# Side-chain changes in a minibinder against a bacterial DUF2171 protein

The binder covered a mixed surface on a bacterial DUF2171 domain-containing protein, made of a short helix, the neighbouring strands and loops, and a helix near the C-terminus. All structures and all shifts in binding described here were computed, and none was checked by measurement.

Target sequence: MVDVSQIKEHAEVIGADGVHVGTVDHVDGDRIKLTKNDSPSTEDGQGAKHHYLPVGLVAAVEGDTVRLSATAQNAQDLFEEDE

Starting binder, 75 residues: SLSPEEVARRLAGAKTAEDQARVARELLREAGSRDPIIAEALRIIIEDLEALIGLPPMANPALHFRMIYRKIARR

This is the structural model for those sequences.
């Protein structure tokens, strides 16, 4: 049983396949808010948006790592933005 | 025809990742070409379920499927 209270700020988020997805900013109710993408690399200042995933997508919390029940690519395709 | 609610309920009834994957494949056959949005969503969740074989099962397959379905349906 996943205990979402164990999800720490700055925890790494990985997919079911072990591939990096993002980094936890904080838990926002029943959603996990991820940190922004690397905005400075876009040169125009058009920053990435915070992405969210529902806590129900979490398979395990392993110390400083949150593992999802989706592959990294599929998880990224599912994330919602604040817009 | 299938509804996303019926798919979600049937997935929620399976206990292991292998059973979840089996149920998802059965639903994909049932959806066939009649329900292309449901079929596409099932193909995506099957990839996730196959990655979980040997690991704990998907904790909330109903929510997982609804997220995929909603994303595809909004296109």
């Amino acid at each position: 049983m996943v205990d979402v209270s164990q999800i720490k700020e700055h925890a790494e988020v990985i997919g079911a396949d072990g591939v990096h997805v993002g980094t936890v900013d904080h838990v926002d109710g029943d959603r996990i808010k991820l940190t922004k993408n690397d905005s400075p690399s876009t040169e125009d200042g058009q920053g990435a948006k915070h992405h969210y995933l529902p806590v129900g997508l979490v398979a395990a919390v392993e110390g400083d790592t949150v593992r999802l029940s989706a592959t990294a690519q599929n998880a990224q395709d599912l994330f919602e933005e604040d817009e | 025809s299938l509804s996303p609610e019926e798919v979600a309920r049937r997935l929620a009834g399976a206990k292991t990742a292998e059973d979840q994957a089996r149920v998802a494949r059965e639903l994909l056959r049932e959806a066939g070409s009649r329900d292309p949005i449901i079929a596409e969503a099932l193909r995506i969740i099957i990839e996730d379920l196959e990655a979980l074989i040997g690991l704990p099962p998907m904790a909330n397959p109903a929510l997982h499927f609804r997220m995929i379905y909603r994303k595809i349906a909004r296109r």

The binder met this surface with its third and fourth helices and the loop between them. Each variant was made from the best design so far, called the baseline, and compared with it.

## M58I

The sequence containing M58I was predicted to bind about as tightly as the baseline. Met58, in the binder's loop, rested against target Ser69, and isoleucine did the same. Either hydrophobic shape apparently served, and methionine stayed.

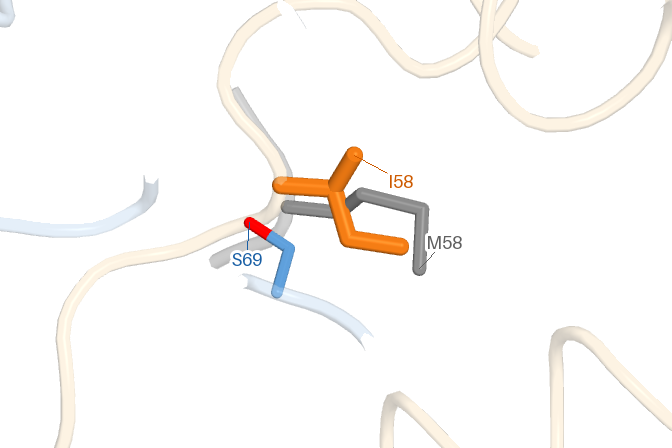
M58I beside target Ser69, with the old side chain gray, the new one orange and target residues blue. In every panel, a dashed line is a polar contact in that particular model; the description keeps to bonds found in a majority of the models.

## E47R and L55Y

The binder with E47R and L55Y was a weaker predicted hit than the baseline. In helix 3, arginine kept the hydrogen bond that Glu47 had made to target Asn74. In the loop, tyrosine lay against target Arg67, whereas Leu55 had only grazed it and Ala16. These contacts did not explain the loss, and neither change could be blamed alone. Both were dropped.

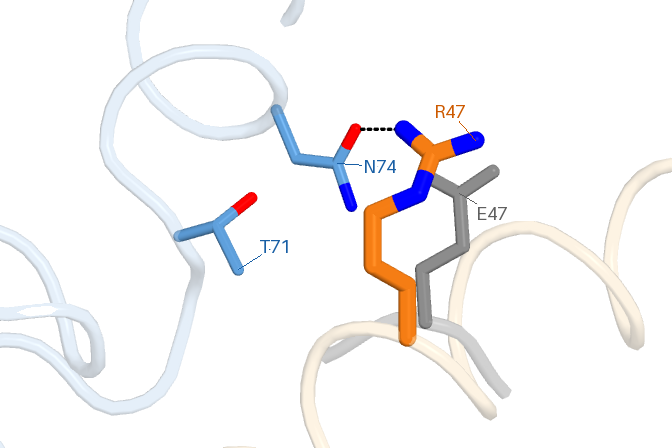
E47R with target Thr71 and Asn74.

## H64F

The computed verdict on H64F was detrimental. His64, in helix 4, sat against target Leu57, Ser69 and Ala70. Phenylalanine gave up Ser69 and reached Leu78, while binder Glu47 lost its hydrogen bond to target Asn74. A larger, nonpolar ring may have fitted poorly beside the polar serine, and histidine remained.

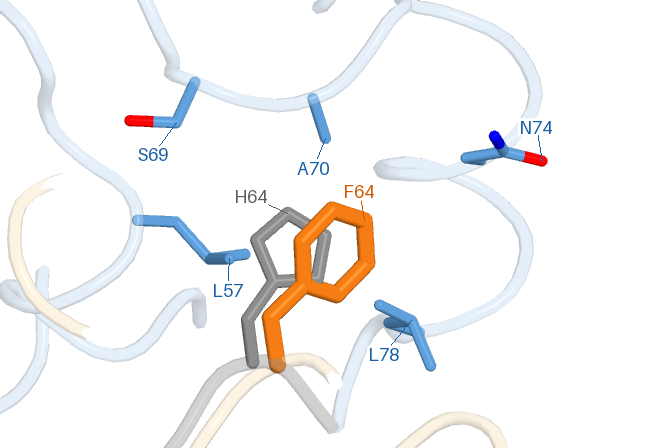
H64F among target Leu57, Ser69, Ala70, Asn74 and Leu78.

## E47D

The sequence containing E47D was expected to bind with essentially unchanged tightness. The shorter aspartate lost the hydrogen bond to target Asn74 and only skimmed that residue and Thr71. The bond therefore seemed to contribute little. Glu47 was retained.

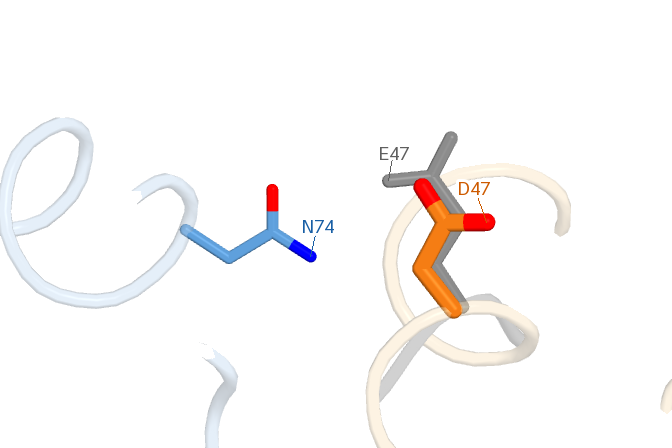
E47D beside target Asn74.

## L52Y and I68Q

With L52Y and I68Q, the binder was a weaker hit in the prediction. In helix 3, tyrosine preserved the contacts of Leu52 with target Ala16 and Ser69 and added Ala59. In helix 4, glutamine touched target Leu78 as Ile68 had. A polar amide against leucine, or an oversized ring, could have been costly, but the two effects were not separated. Neither change was kept.

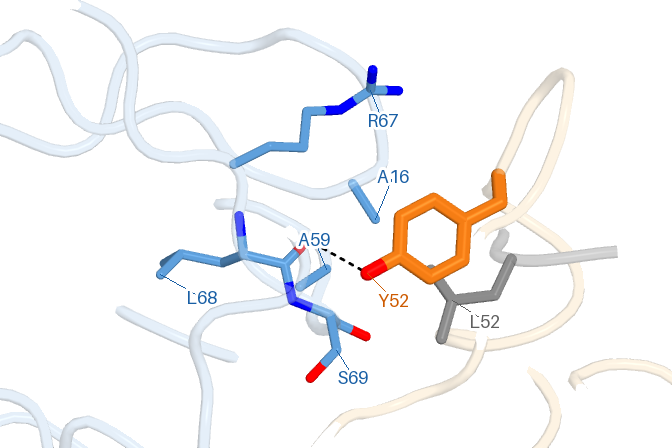
L52Y with target Ala16, Ala59, Arg67, Leu68 and Ser69.

## H64Y

H64Y was computed to be strongly detrimental and was discarded. Like phenylalanine, tyrosine touched target Leu57, Ala70 and Leu78 and lost Ser69. Its hydroxyl made no hydrogen bond to the target, so the further bulk probably came without compensation.

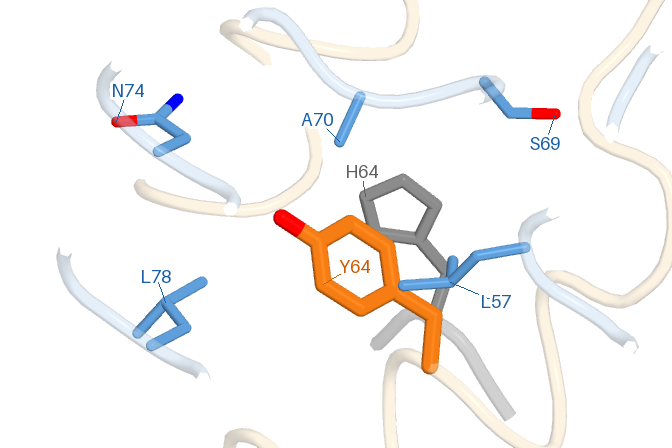
H64Y among target Leu57, Ser69, Ala70, Asn74 and Leu78.

## P56E

The sequence containing P56E was predicted to bind more tightly. Pro56, in the binder's loop, had no lasting contact with the target. Glutamate lay against target Ala59 and formed a salt bridge with Arg67, both on strands. Charge pairing was a plausible source of the gain, although removing proline could also have relaxed the loop. This variant became the baseline.

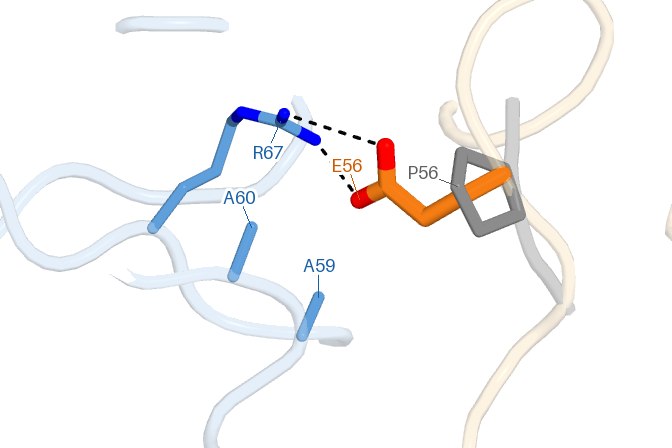
P56E with target Ala59, Ala60 and Arg67.

## E50M

The binder with E50M was a comparable predicted hit to the baseline. Neither glutamate nor methionine at this helix 3 position engaged the target consistently. The backbone of binder Ala59 gained a hydrogen bond to target Ser69, without evident benefit, and the change was left out.

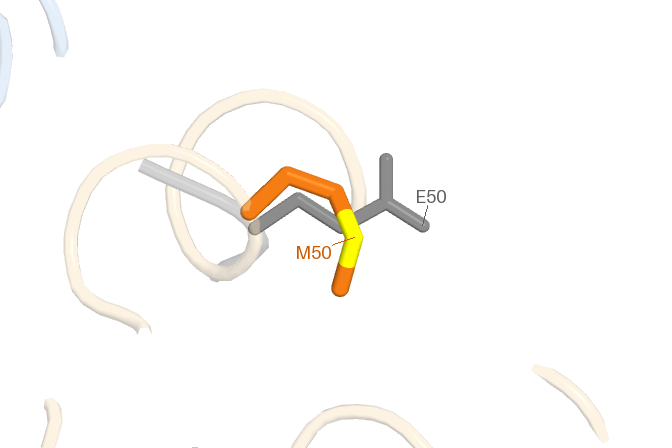
E50M, with no target residue near enough to be drawn.

## H64F and K71H

The computed verdict on H64F with K71H was strongly detrimental. Phenylalanine again exchanged target Ser69 for Leu78. Further along helix 4, Lys71 had hydrogen-bonded to the backbone of target Asp77, whereas histidine merely leaned on Leu78. The loss exceeded that of H64F alone on the earlier baseline, suggesting that lysine's reach mattered, though K71H was never tested alone. Both changes were rejected.

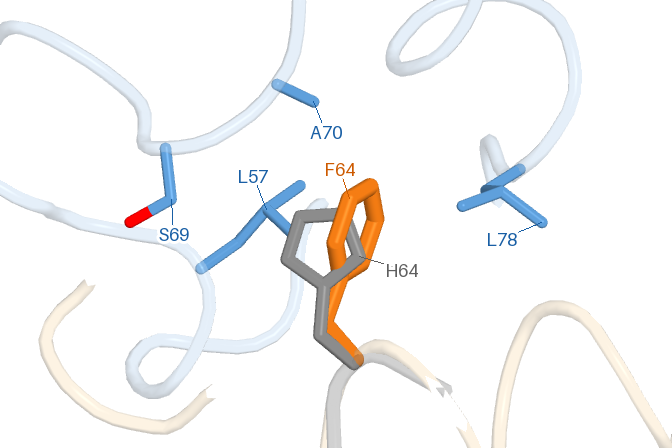
H64F with target Leu57, Ser69, Ala70 and Leu78.

## I68L

The sequence containing I68L was modelled as binding about as tightly as the baseline. Leucine covered target Leu78 as isoleucine had, consistent with a hydrophobic contact indifferent to branching. The backbone bond from binder Ala59 to target Ser69 appeared here too. Ile68 stayed.

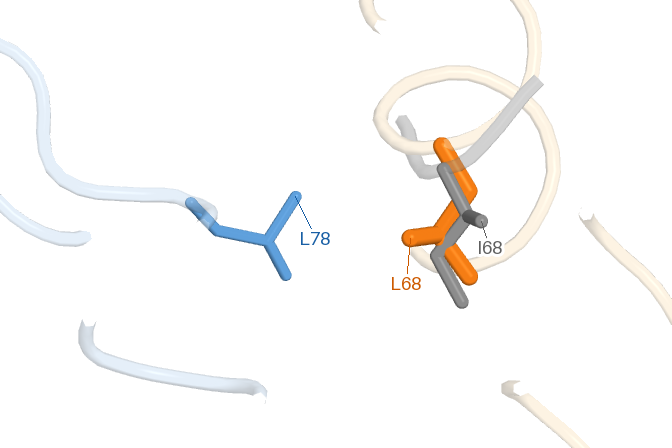
I68L against target Leu78.

## N60D

With N60D, the binder was a stronger predicted hit. Asparagine and aspartate at this loop position both only brushed target Gly56, so the contacts did not account for the gain. Aspartate often stabilizes the start of a helix and might have done so for helix 4. N60D joined P56E in the baseline.

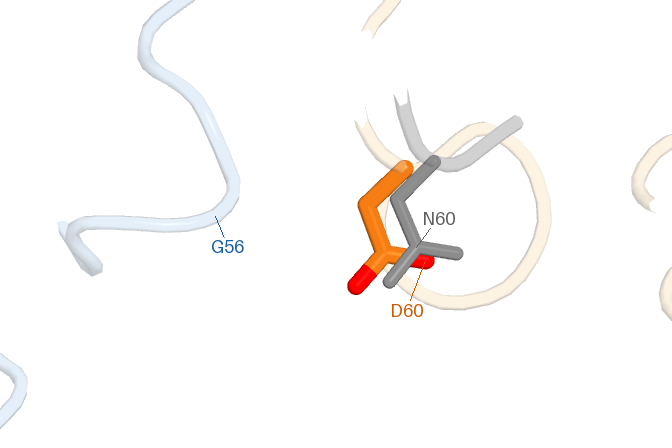
N60D near target Gly56.

## L55I and H64Q

L55I together with H64Q was computed to be beneficial. Isoleucine settled against target Arg67, which leucine had hardly reached. Glutamine kept the contacts of histidine with target Leu57 and Ser69, left Ala70, and hydrogen-bonded to the Ser69 backbone. Binder Ala51 also met target Asp17, while binder Glu56 left target Ala59.

A slim, flexible amide plausibly suited the exposed backbone better than a ring, but the credit could not be divided between the changes. Both were carried forward.

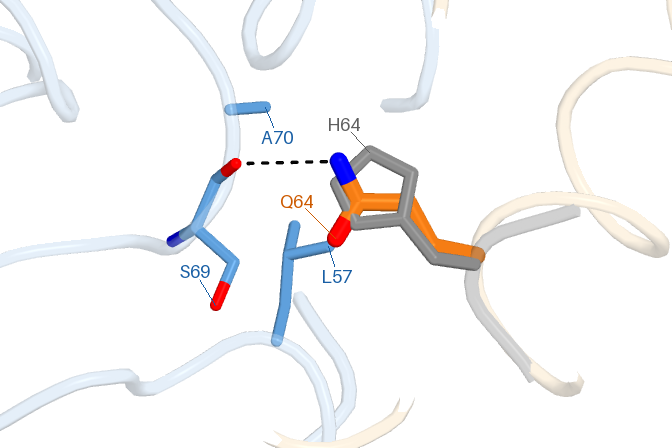
H64Q with target Leu57, Ser69 and Ala70.

## D60L

The sequence containing D60L was predicted to bind more loosely. Leucine made fuller contact with target Gly56, but the surrounding loop contacts rearranged. Binder Met58 left target Ser69 for Met1, Val2 and a backbone hydrogen bond with target Ala59. Binder Ala59 lost its bond to Ser69, and binder Glu56 lost contact with target Ala60. A small polar residue may have held the loop in a better shape, and Asp60 remained.

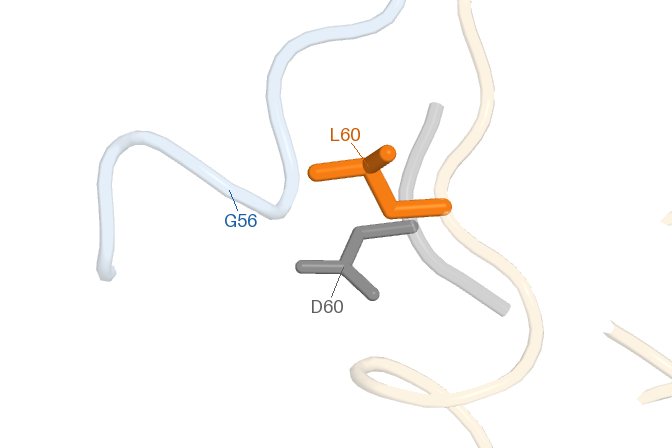
D60L beside target Gly56.

## D48T

The binder with D48T was a much weaker predicted hit. Asp48, in helix 3, nestled against target Ala70 and Asn74 and hydrogen-bonded to Asn74 and the Thr71 backbone. Threonine kept those bonds and the Ala70 contact but no longer packed against Asn74.

Binder Glu47 also lost its bond to Asn74, and binder Ala51 left target Ala16 and Asp17. A restored salt bridge from binder Glu56 to target Arg67 and contact between binder Gln64 and target Leu78 did not compensate. The short, branched threonine may have seated the helix poorly, and it was rejected.

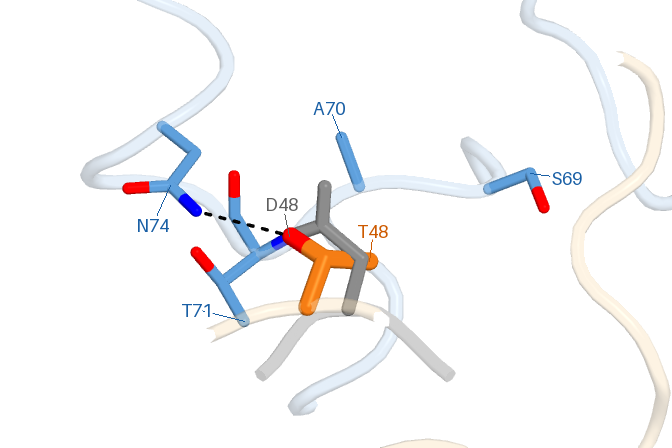
D48T with target Ser69, Ala70, Thr71 and Asn74.

## Q64R

The computed verdict on Q64R was detrimental. Arginine retained glutamine's contacts and added a hydrogen bond to the side chain of target Ser69, while the backbone of binder Ile44 bonded to target Asn74. However, binder Ala51 left target Ala16 and Asp17, and binder Ile55 left Arg67. As with the aromatic replacements, excess size was a likely cause. Gln64 stayed.

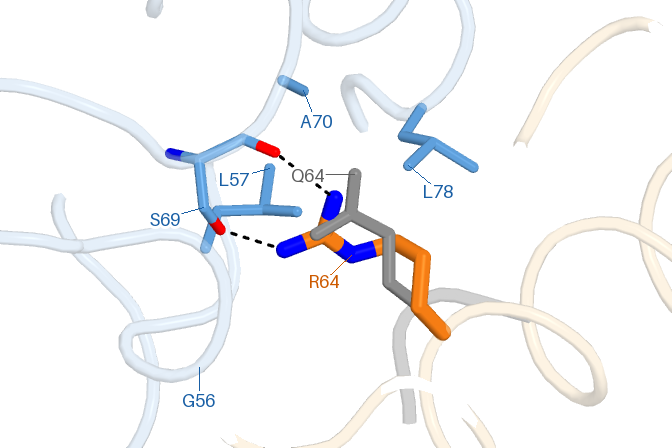
Q64R among target Gly56, Leu57, Ser69, Ala70 and Leu78.

## D48F

The sequence containing D48F was expected to bind about as tightly as the baseline, although in a shifted pose. Phenylalanine surrendered aspartate's hydrogen bonds but lay against target Ala70, Asn74, Leu78 and Phe79. Binder Ile55 reached target Ala16 and Asp17, and binder Glu56 paired with Arg67. Meanwhile, binder Ile44 and Glu47 lost target Asn74, and binder Ala51 lost Ala16.

Hydrophobic burial apparently offset the missing polar bonds, and unlike threonine, the ring still packed against Asn74. The baseline kept Asp48.

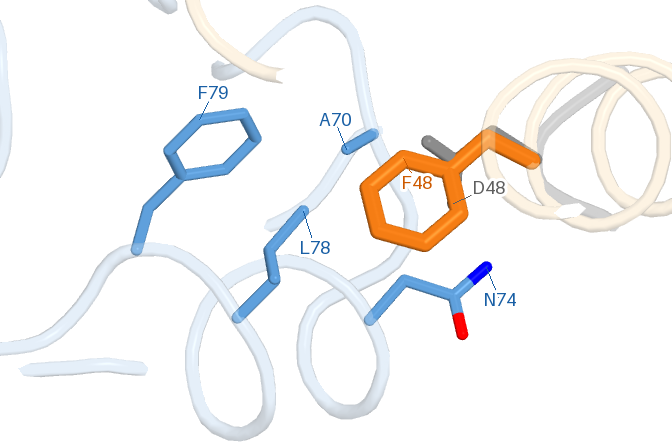
D48F with target Ala70, Asn74, Leu78 and Phe79, the old binder superimposed on the new pose.

## The resulting design

The best design carried L55I, P56E, N60D and H64Q. It was predicted to bind far better than the starting binder, with a confidently modelled interface.

Final sequence: SLSPEEVARRLAGAKTAEDQARVARELLREAGSRDPIIAEALRIIIEDLEALIGIEPMADPALQFRMIYRKIARR

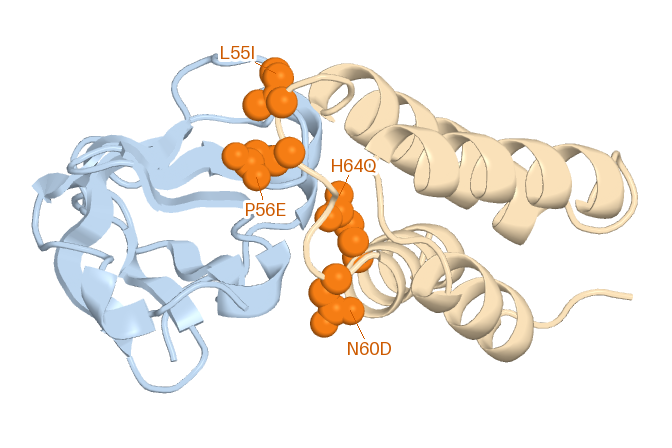
The final complex, with the target pale blue, the binder pale orange and the changed side chains as orange spheres.

## What the target wanted from a binder

The predictions favored close packing against target Ala70 and Asn74 from binder position 48. Aspartate provided it along with hydrogen bonds, and phenylalanine matched it in a different pose. At binder position 64, beside target Leu57 and Ser69, they favored a moderately sized polar side chain, with glutamine best when accompanied by Ile55.

Aliphatic side chains supplied much of the remaining surface: binder Leu52 and Met58 at target Ser69, and binder Leu63, Met67 and Ile68 across target Pro54 and Leu78. Binder Lys71 reached the target Asp77 backbone and appeared worth keeping, whereas binder positions 47 and 50 tolerated the single changes tried.

In the binder's loop, the predictions favored acidic residues at 56 and 60. The reasons remained uncertain, since Asp60 made little contact and, in the final model, Glu56 lacked its salt bridge and lay against target Ala60, near the like-charged Glu62. The side chains to avoid, by these predictions, were threonine at binder position 48, leucine at 60, and phenylalanine, tyrosine or arginine at 64.